Side-chain swaps in a nanobody against a lactococcin 972 family bacteriocin

The target is a lactococcin 972 family bacteriocin from Actinomycetes, possibly just one domain of the protein. Its site combines several strands and neighboring loops, with aromatic and aliphatic side chains, a few charges and backbone available for hydrogen bonding.

Target sequence: MATTGRTRRARMGVTVAAAIVTAMTGTAAPALATTEPAGGGTWSYGVSLGVNYSDYYHPTKWHKSSVRSGGVTRHSGCAAPGTWSHATISAAISGNKAYWDDSC

Starting nanobody: QVQLQESGGGLVQAGGSLRLSCAASGSTSGILYTGWYRQAPGKQRELLASIYSSGSTEYADSVKDRFTISRDNAKNTVYLQINSLKPEDTAVYYCNSAVRESSSEVEFYWGQGTQVTVSS

Predicted structure:
Amino acid sequence: MATTGRTRRARMGVTVAAAIVTAMTGTAAPALATTEPAGGGTWSYGVSLGVNYSDYYHPTKWHKSSVRSGGVTRHSGCAAPGTWSHATISAAISGNKAYWDDSC
Amino acid sequence: QVQLQESGGGLVQAGGSLRLSCAASGSTSGILYTGWYRQAPGKQRELLASIYSSGSTEYADSVKDRFTISRDNAKNTVYLQINSLKPEDTAVYYCNSAVRESSSEVEFYWGQGTQVTVSS
Repeated sequence: MATTGRTRRARMGVTVAAAIVTAMTGTAAPALATTEPAGGGTWSYGVSLGVNYSDYYHPTKWHKSSVRSGGVTRHSGCAAPGTWSHATISAAISGNKAYWDDSC
Repeated sequence: QVQLQESGGGLVQAGGSLRLSCAASGSTSGILYTGWYRQAPGKQRELLASIYSSGSTEYADSVKDRFTISRDNAKNTVYLQINSLKPEDTAVYYCNSAVRESSSEVEFYWGQGTQVTVSS
């Protein structure tokens, strides 16, 4: 799943890995995004273009991610080891949250 | 809980400048980053600039020559200096902070917005 990102979300060191919503080629989509180690995996989350997202990668465990906005929760579903989970929802005025879970 | 309050908007002539403030209160020690956004009527809310707890900053290409984001940690306030304003910059400006609630949970908080109107 590369398009995004180009380049998208998982950033290796200072490298931005593409995520689904953003521009890809040579485009540094302005995304308020953090990519960080989490639970033995890599978690990318933020709010971009009115979208609240949570993407989670784990090399060895089944895993998932979730987002919540305006009282509604959207789940990624279970992702196999070595793949990314993706959860997105339209951002709301309040109650916007992102989650990761290293078990599924 | 974190509350954000924007201020500093107003009416300004083209070519002018404003400094917007985003004051955070509540449990602010968990703030991971703060971003400034704007939304013009009929348009999507767009990210303009962000500042991370590390002090690193990022800017949208459309504004990086004119806008500067900065932070005063003692006041828990993030600023957006907006220079060389154009009528196209007219919008409601919002700040948003990402706050760590636990190792596995981040919450995003919006302020209520401040209007910037640029007259020609």

Nothing was measured in the lab; all structures and binding effects are computational predictions. Numbering runs sequentially along each chain, with no antibody scheme.

At the start, the binder's CDR3 ran alongside target N96 to W100, pairing backbone to backbone, while CDR1, CDR2 and framework residues gathered around target P30 to T34. Each design was built on the best one so far, called the reference, and compared with it. Swaps always refer to binder residues.

1. Swapping in L32->A and Y33->A, both in CDR1, was predicted to leave binding about as good as before. Binder L32 had rested on target Y45, which alanine only grazed. At binder position 33, alanine kept the contact with target L32 but lost target T34. These bulky side chains seemed dispensable as a pair, and the starting nanobody remained the reference.

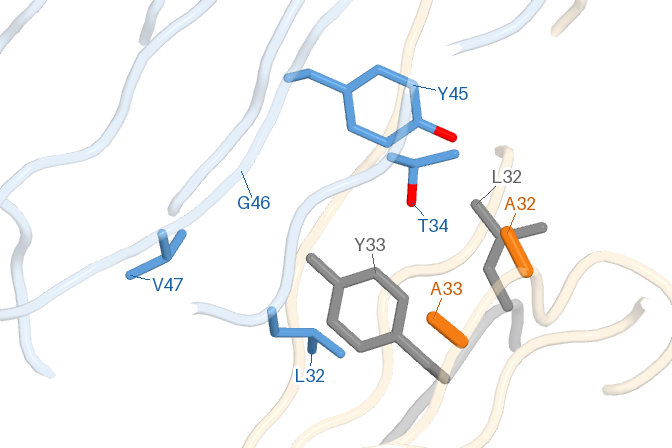
Y33->A and L32->A near target L32, T34 and Y45, with old side chains gray, new ones orange and target residues blue. Here and below, any dashes link polar atoms that lie close in one sampled model; the text goes by what most predictions agree on, which may be fewer bonds.

2. The S50->G, E107->N variant looked like a far worse binder in the prediction. S50 in CDR2 had touched target L32, and E107 in CDR3 had lain against target K97. Removing a negative charge beside that lysine may have hurt, but the variant could not be placed reliably on the target, so neither swap could be singled out.

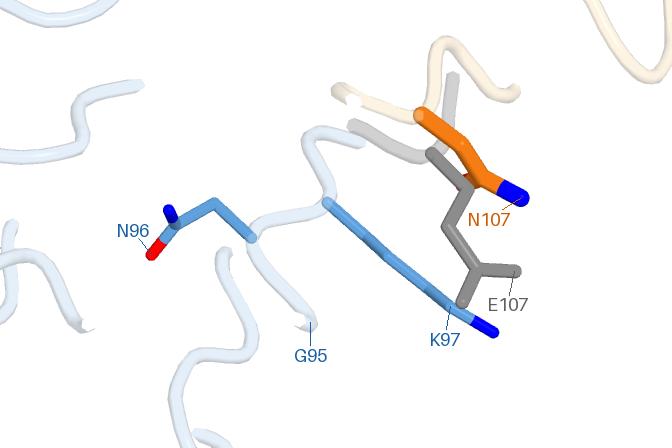
E107->N beside target G95, N96 and K97.

3. S50->I with F108->G was computed to be strongly unfavorable for binding. The F108 ring in CDR3 had nestled among target Y45, G46, V47, N52 and N96 to A98. Glycine would empty that space and loosen the backbone, while isoleucine might crowd target L32. Both explanations are inferences, as no dependable complex emerged.

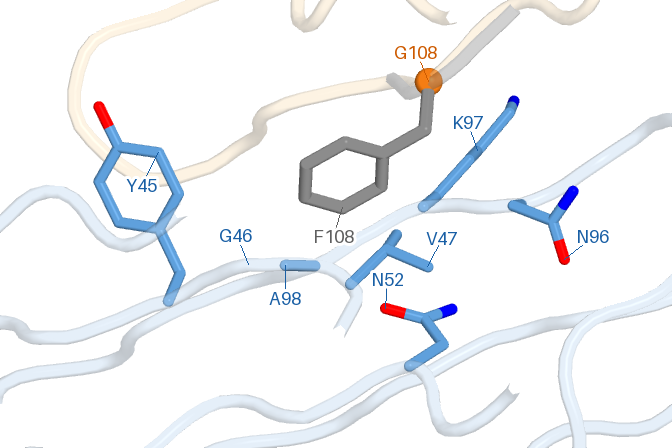
F108->G, laid onto the earlier design's pose, with target Y45 to V47, N52 and N96 to A98.

4. Introducing E105->D and F108->L was predicted to give a much weaker binder. E105 in CDR3 had formed a salt bridge with target K97 and leaned on target Y99. Aspartate keeps the charge with less reach, and leucine stays hydrophobic without the flat ring. Despite that conservative chemistry, the binding arrangement became uncertain.

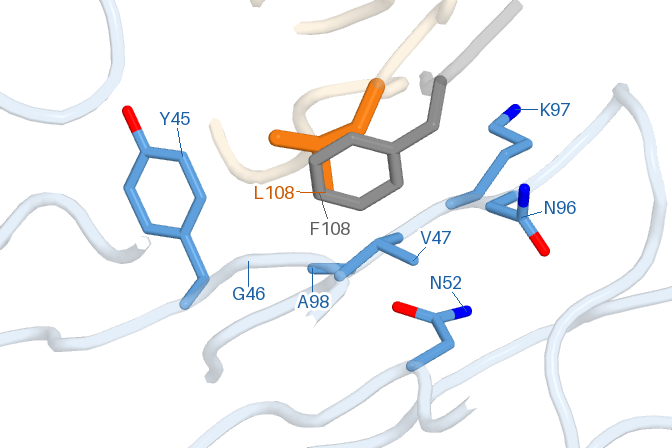
F108->L among target Y45 to V47, N52 and N96 to A98.

5. The N96->T, R100->G variant, changed only in CDR3, was modelled as neither better nor worse than the reference. Binder N96 had just brushed target V47, whereas threonine settled against target L32. Glycine gave up the arginine's salt bridge to target E36, and binder L32 left target Y45. Either the bridge mattered little or the new packing compensated. The swaps were not kept.

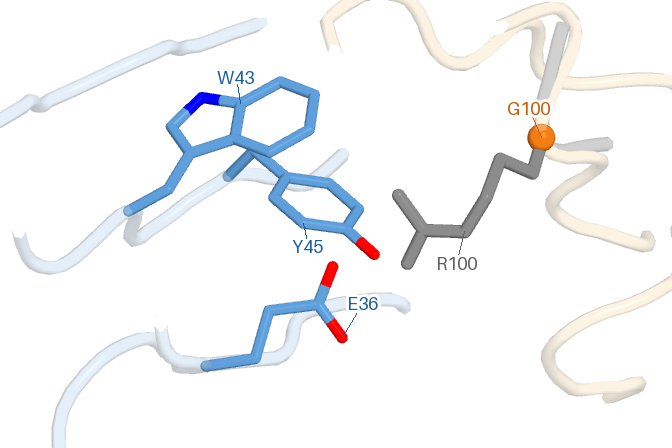
R100->G near target E36, W43 and Y45.

6. N96->I with F108->T was predicted to be very unfavorable, and the model found no convincing placement. Isoleucine added hydrophobic bulk at a position that had hardly reached target V47. Small, polar threonine probably could not cover the surface that the phenylalanine ring had occupied around target Y45 to V47.

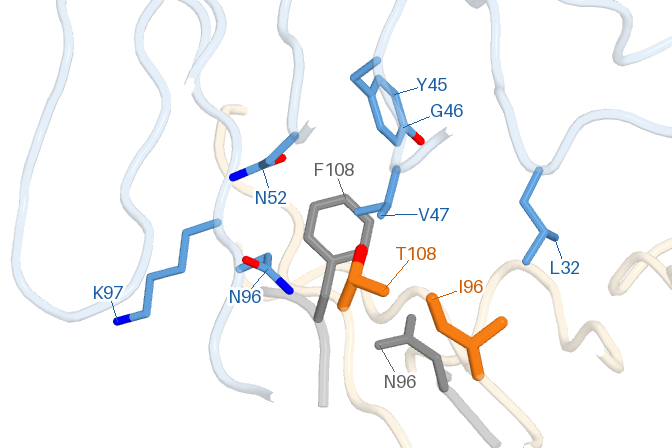
F108->T and N96->I with target L32, Y45 to V47, N52, N96 and K97.

7. Swapping in S104->V and E107->Y left a far weaker predicted binder. S104 in CDR3 had packed against target W100 and hydrogen-bonded to it backbone to backbone. Valine added branching there, and tyrosine replaced the acid beside target K97 with a large neutral ring. With no trustworthy pose, their effects could not be separated.

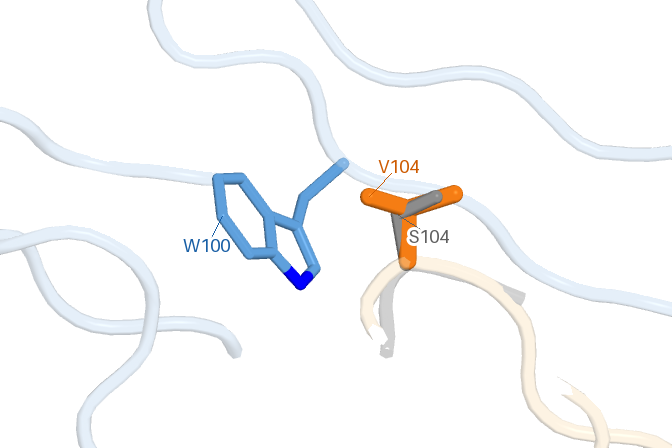
S104->V beside target W100.

8. The T34->N, S104->T variant looked like a worse binder in the model. Binder T34 in CDR1 had skimmed target L32, and asparagine found no lasting partner. T104 preserved both the backbone bond and the packing with target W100. Elsewhere, binder L32 lost target Y45 and framework W110 lost target V47, which may have contributed to the decline.

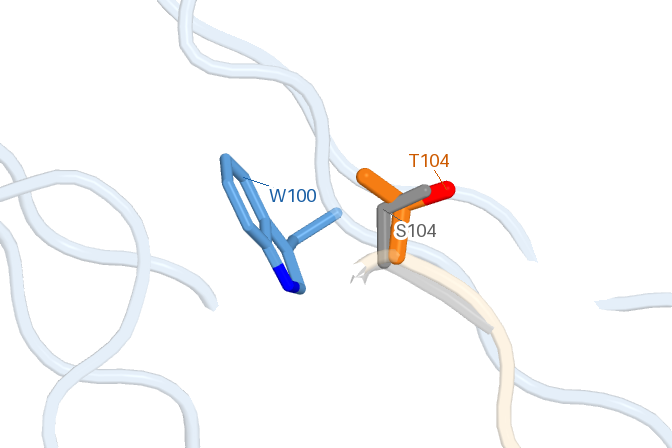
S104->T next to target W100.

9. S50->D with S104->T was computed to be unfavorable. Aspartate traded the serine's contact with target L32 for a salt bridge to target R8, outside the main site, and T104 again held on to target W100. A charge near the hydrophobic leucine may have been costly, or the threonine shared with design 8 may have been responsible.

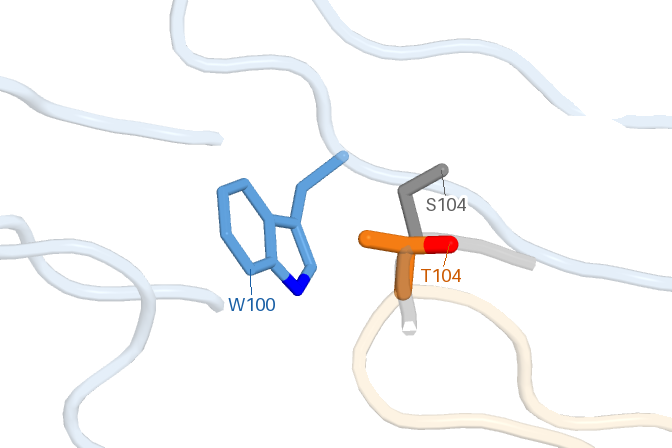
S104->T with target W100.

10. Putting in S104->G and E105->D was predicted to weaken binding greatly, and left the complex poorly defined. Glycine could have made the stretch pairing with target W100 too flexible, while aspartate shortened the reach toward target K97 and Y99. E105->D had also been in design 4, making it a suspect without isolating it.

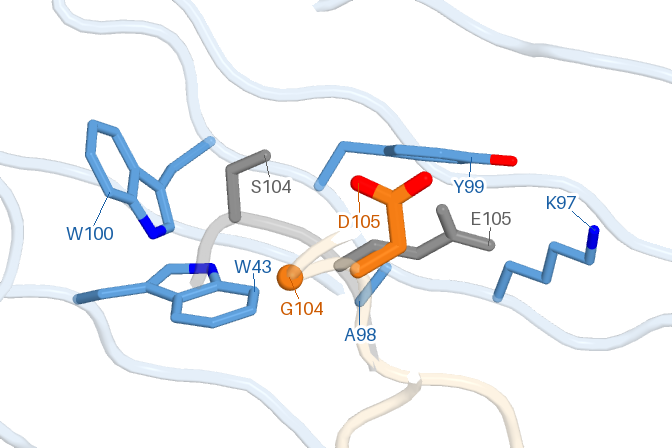
S104->G and E105->D, laid onto the earlier design's pose, with target W43 and K97 to W100.

11. The G35->I, E105->Y variant came out as a far worse predicted binder. G35 in CDR1 had made only glancing contact with target L32, and a branched side chain may not have fitted there. Tyrosine could not reproduce the glutamate's salt bridge to target K97. No reliable structure was available to test either idea.

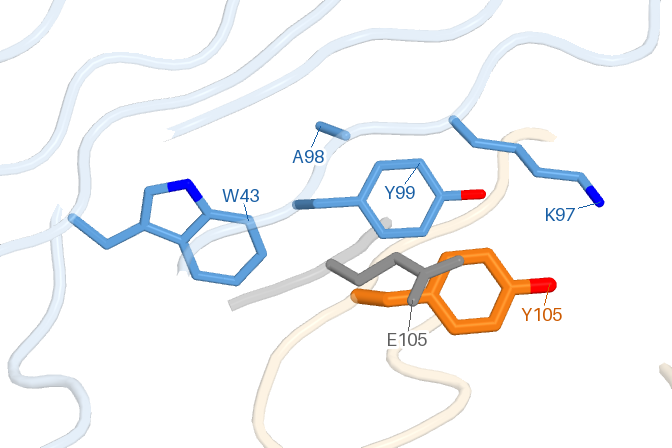
E105->Y near target W43 and K97 to Y99.

12. S104->Y with F108->T was modelled as highly unfavorable, with no settled binding mode. Tyrosine put a large ring where a small serine had met target W100. As in design 6, threonine removed the ring lying against target Y45 to V47, a plausible common cause.

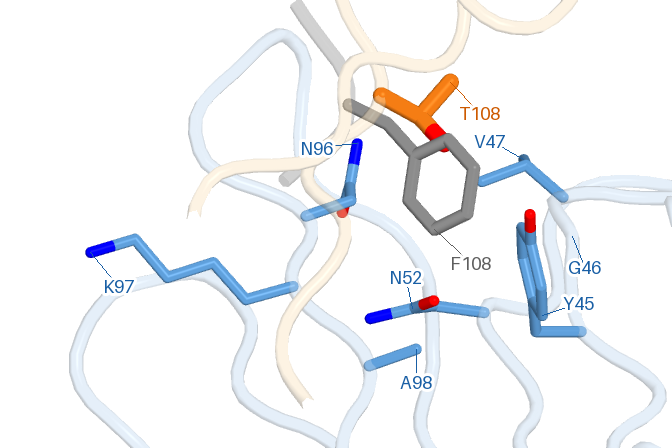
F108->T facing target Y45 to V47, N52 and N96 to A98.

13. Swapping in Y33->F and R100->V left predicted binding about the same. Phenylalanine kept the tyrosine's contacts with target L32 and T34 and added target A33 and Y45, while valine abandoned target E36. Binder N96 gained target L32, but binder L32 lost target Y45 and F108 lost target A98. Gains and losses may have cancelled, and the reference stood.

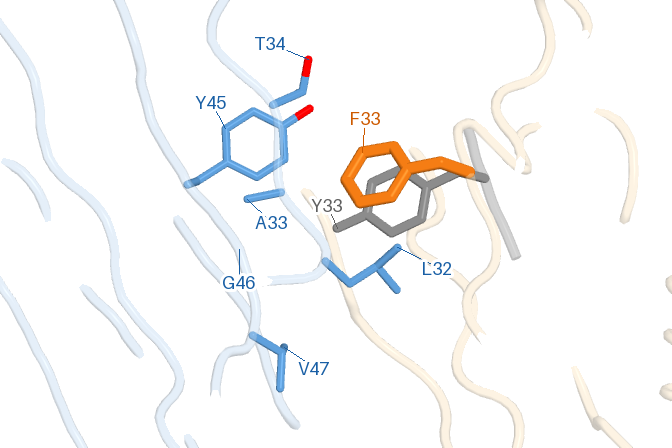
Y33->F with target L32 to T34 and Y45 to V47.

14. The S103->N, F108->L variant looked worse than the reference in the prediction. N103 in CDR3 retained the backbone hydrogen bond to target W100. In a shifted pose, leucine kept the backbone bond to target N96 but packed only against target G46 and V47, suggesting that it filled the ring's space incompletely. Since leucine allowed a defined complex here, E105->D probably added to the larger drop in design 4.

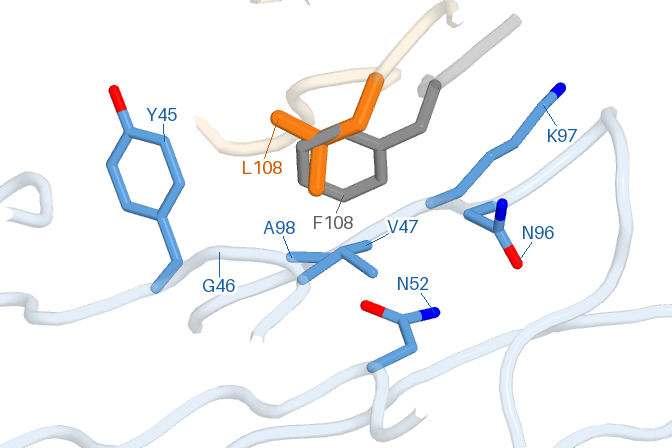
F108->L against target Y45 to V47, N52 and N96 to A98.

15. Y52->F with F108->N was predicted to be severely unfavorable. Binder Y52 in CDR2 had hydrogen-bonded to the backbone of target A33, and phenylalanine lacks the hydroxyl that presumably did this. Asparagine put a polar amide on the largely nonpolar patch at target Y45 to V47. Either could explain why no credible docking was obtained.

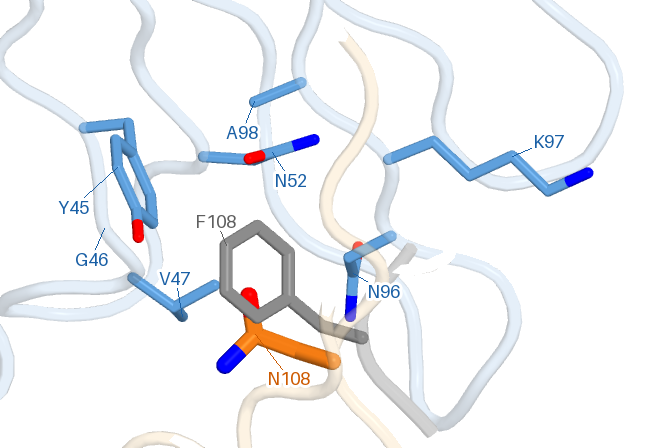
F108->N with target Y45 to V47, N52 and N96 to A98.

16. Swapping in L32->A and R100->H was predicted to give a much stronger binder. Histidine replaced the salt bridge to target E36 with a hydrogen bond, and alanine sat only lightly against target E36 and Y45. The pose shifted, bringing framework Q44 onto target L49 and CDR3 V106 onto target A98. The smaller side chains may have let the nanobody seat better together, though neither was tested alone. This became the reference.

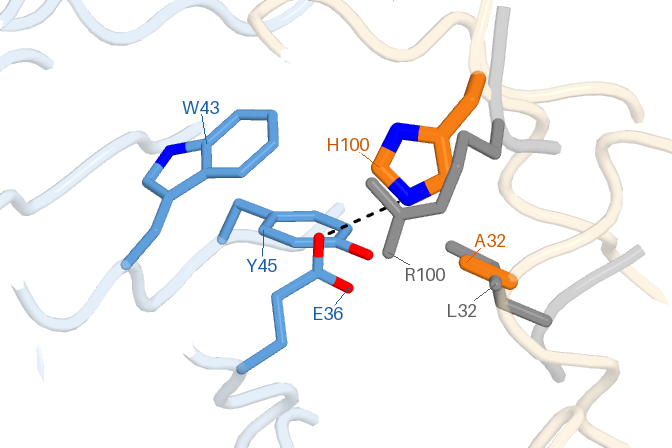
R100->H and L32->A near target E36, W43 and Y45.

17. The S104->P, E107->D variant was modelled as far worse than the new reference. Proline kept the backbone bond and packing with target W100, and aspartate formed a salt bridge with target K97. The pose moved: H100 gained a hydrogen bond to target Y45, but S103 lost its bond to target W100 and Q44 left target L49. Proline may have strained the loop, although the contacts did not fully explain so large a drop.

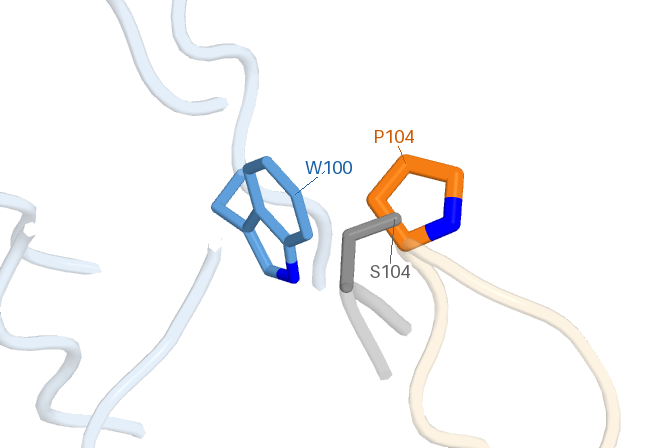
S104->P alongside target W100.

18. T28->I with Y33->A, both in CDR1, was computed to be favorable. Neither residue at binder position 28 held a lasting target contact. The tyrosine had been resting on target T34 and Y45, whereas alanine met target L32. As the pose shifted, framework L47 moved from target L32 to P30 and A31, and F108 reached target L32. Binder Y37 lost its bond to the target V47 backbone, and Q44 left target L49. Less bulk may have helped this repacking, but Y33->A had brought no gain in design 1, so the credit was unclear. Both swaps were kept.

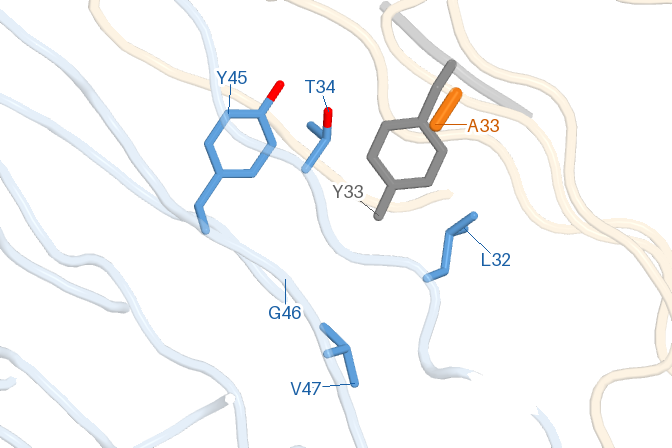
Y33->A near target L32, T34 and Y45 to V47.

Design 18 was the best overall, carrying T28->I, L32->A, Y33->A and R100->H. It was predicted to bind far better than the start, with a confidently modelled interface.

Final nanobody: QVQLQESGGGLVQAGGSLRLSCAASGSISGIAATGWYRQAPGKQRELLASIYSSGSTEYADSVKDRFTISRDNAKNTVYLQINSLKPEDTAVYYCNSAVHESSSEVEFYWGQGTQVTVSS

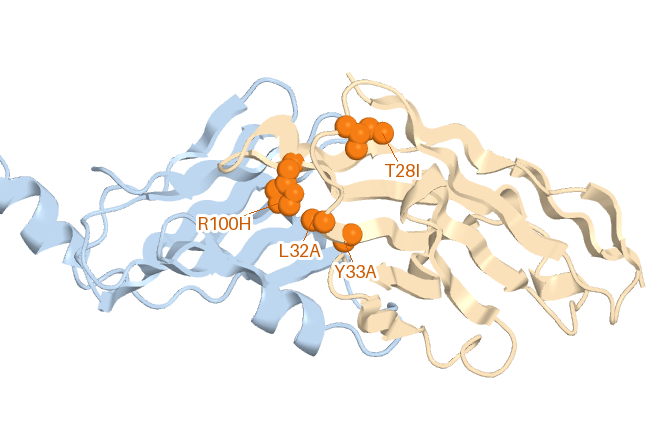
The whole final complex, with the target pale blue, the binder pale orange and side chains that differ from the start as orange spheres.

For this target, the predictions favor an intact CDR3 stretch from S103 to F108, with backbone bonds to target W100, A98 and N96. Its preferred side chains were a small serine at binder 104, glutamates at 105 and 107 beside target K97, valine at 106 against target W43 and Y45, and an aromatic ring at 108 over target L32 and Y45 to V47. Around this core, they favor small residues at binder 32 and 33, together with histidine at 100 to hydrogen-bond with target E36. Binder Y52 and L47 held the target's P30 to T34 segment in the best design.

The swaps to avoid, on these predictions, are those that shrink F108, replace S104, or shorten or neutralize the glutamates, bearing in mind that each was tested only alongside another change. A new salt bridge was no guarantee of better predicted binding.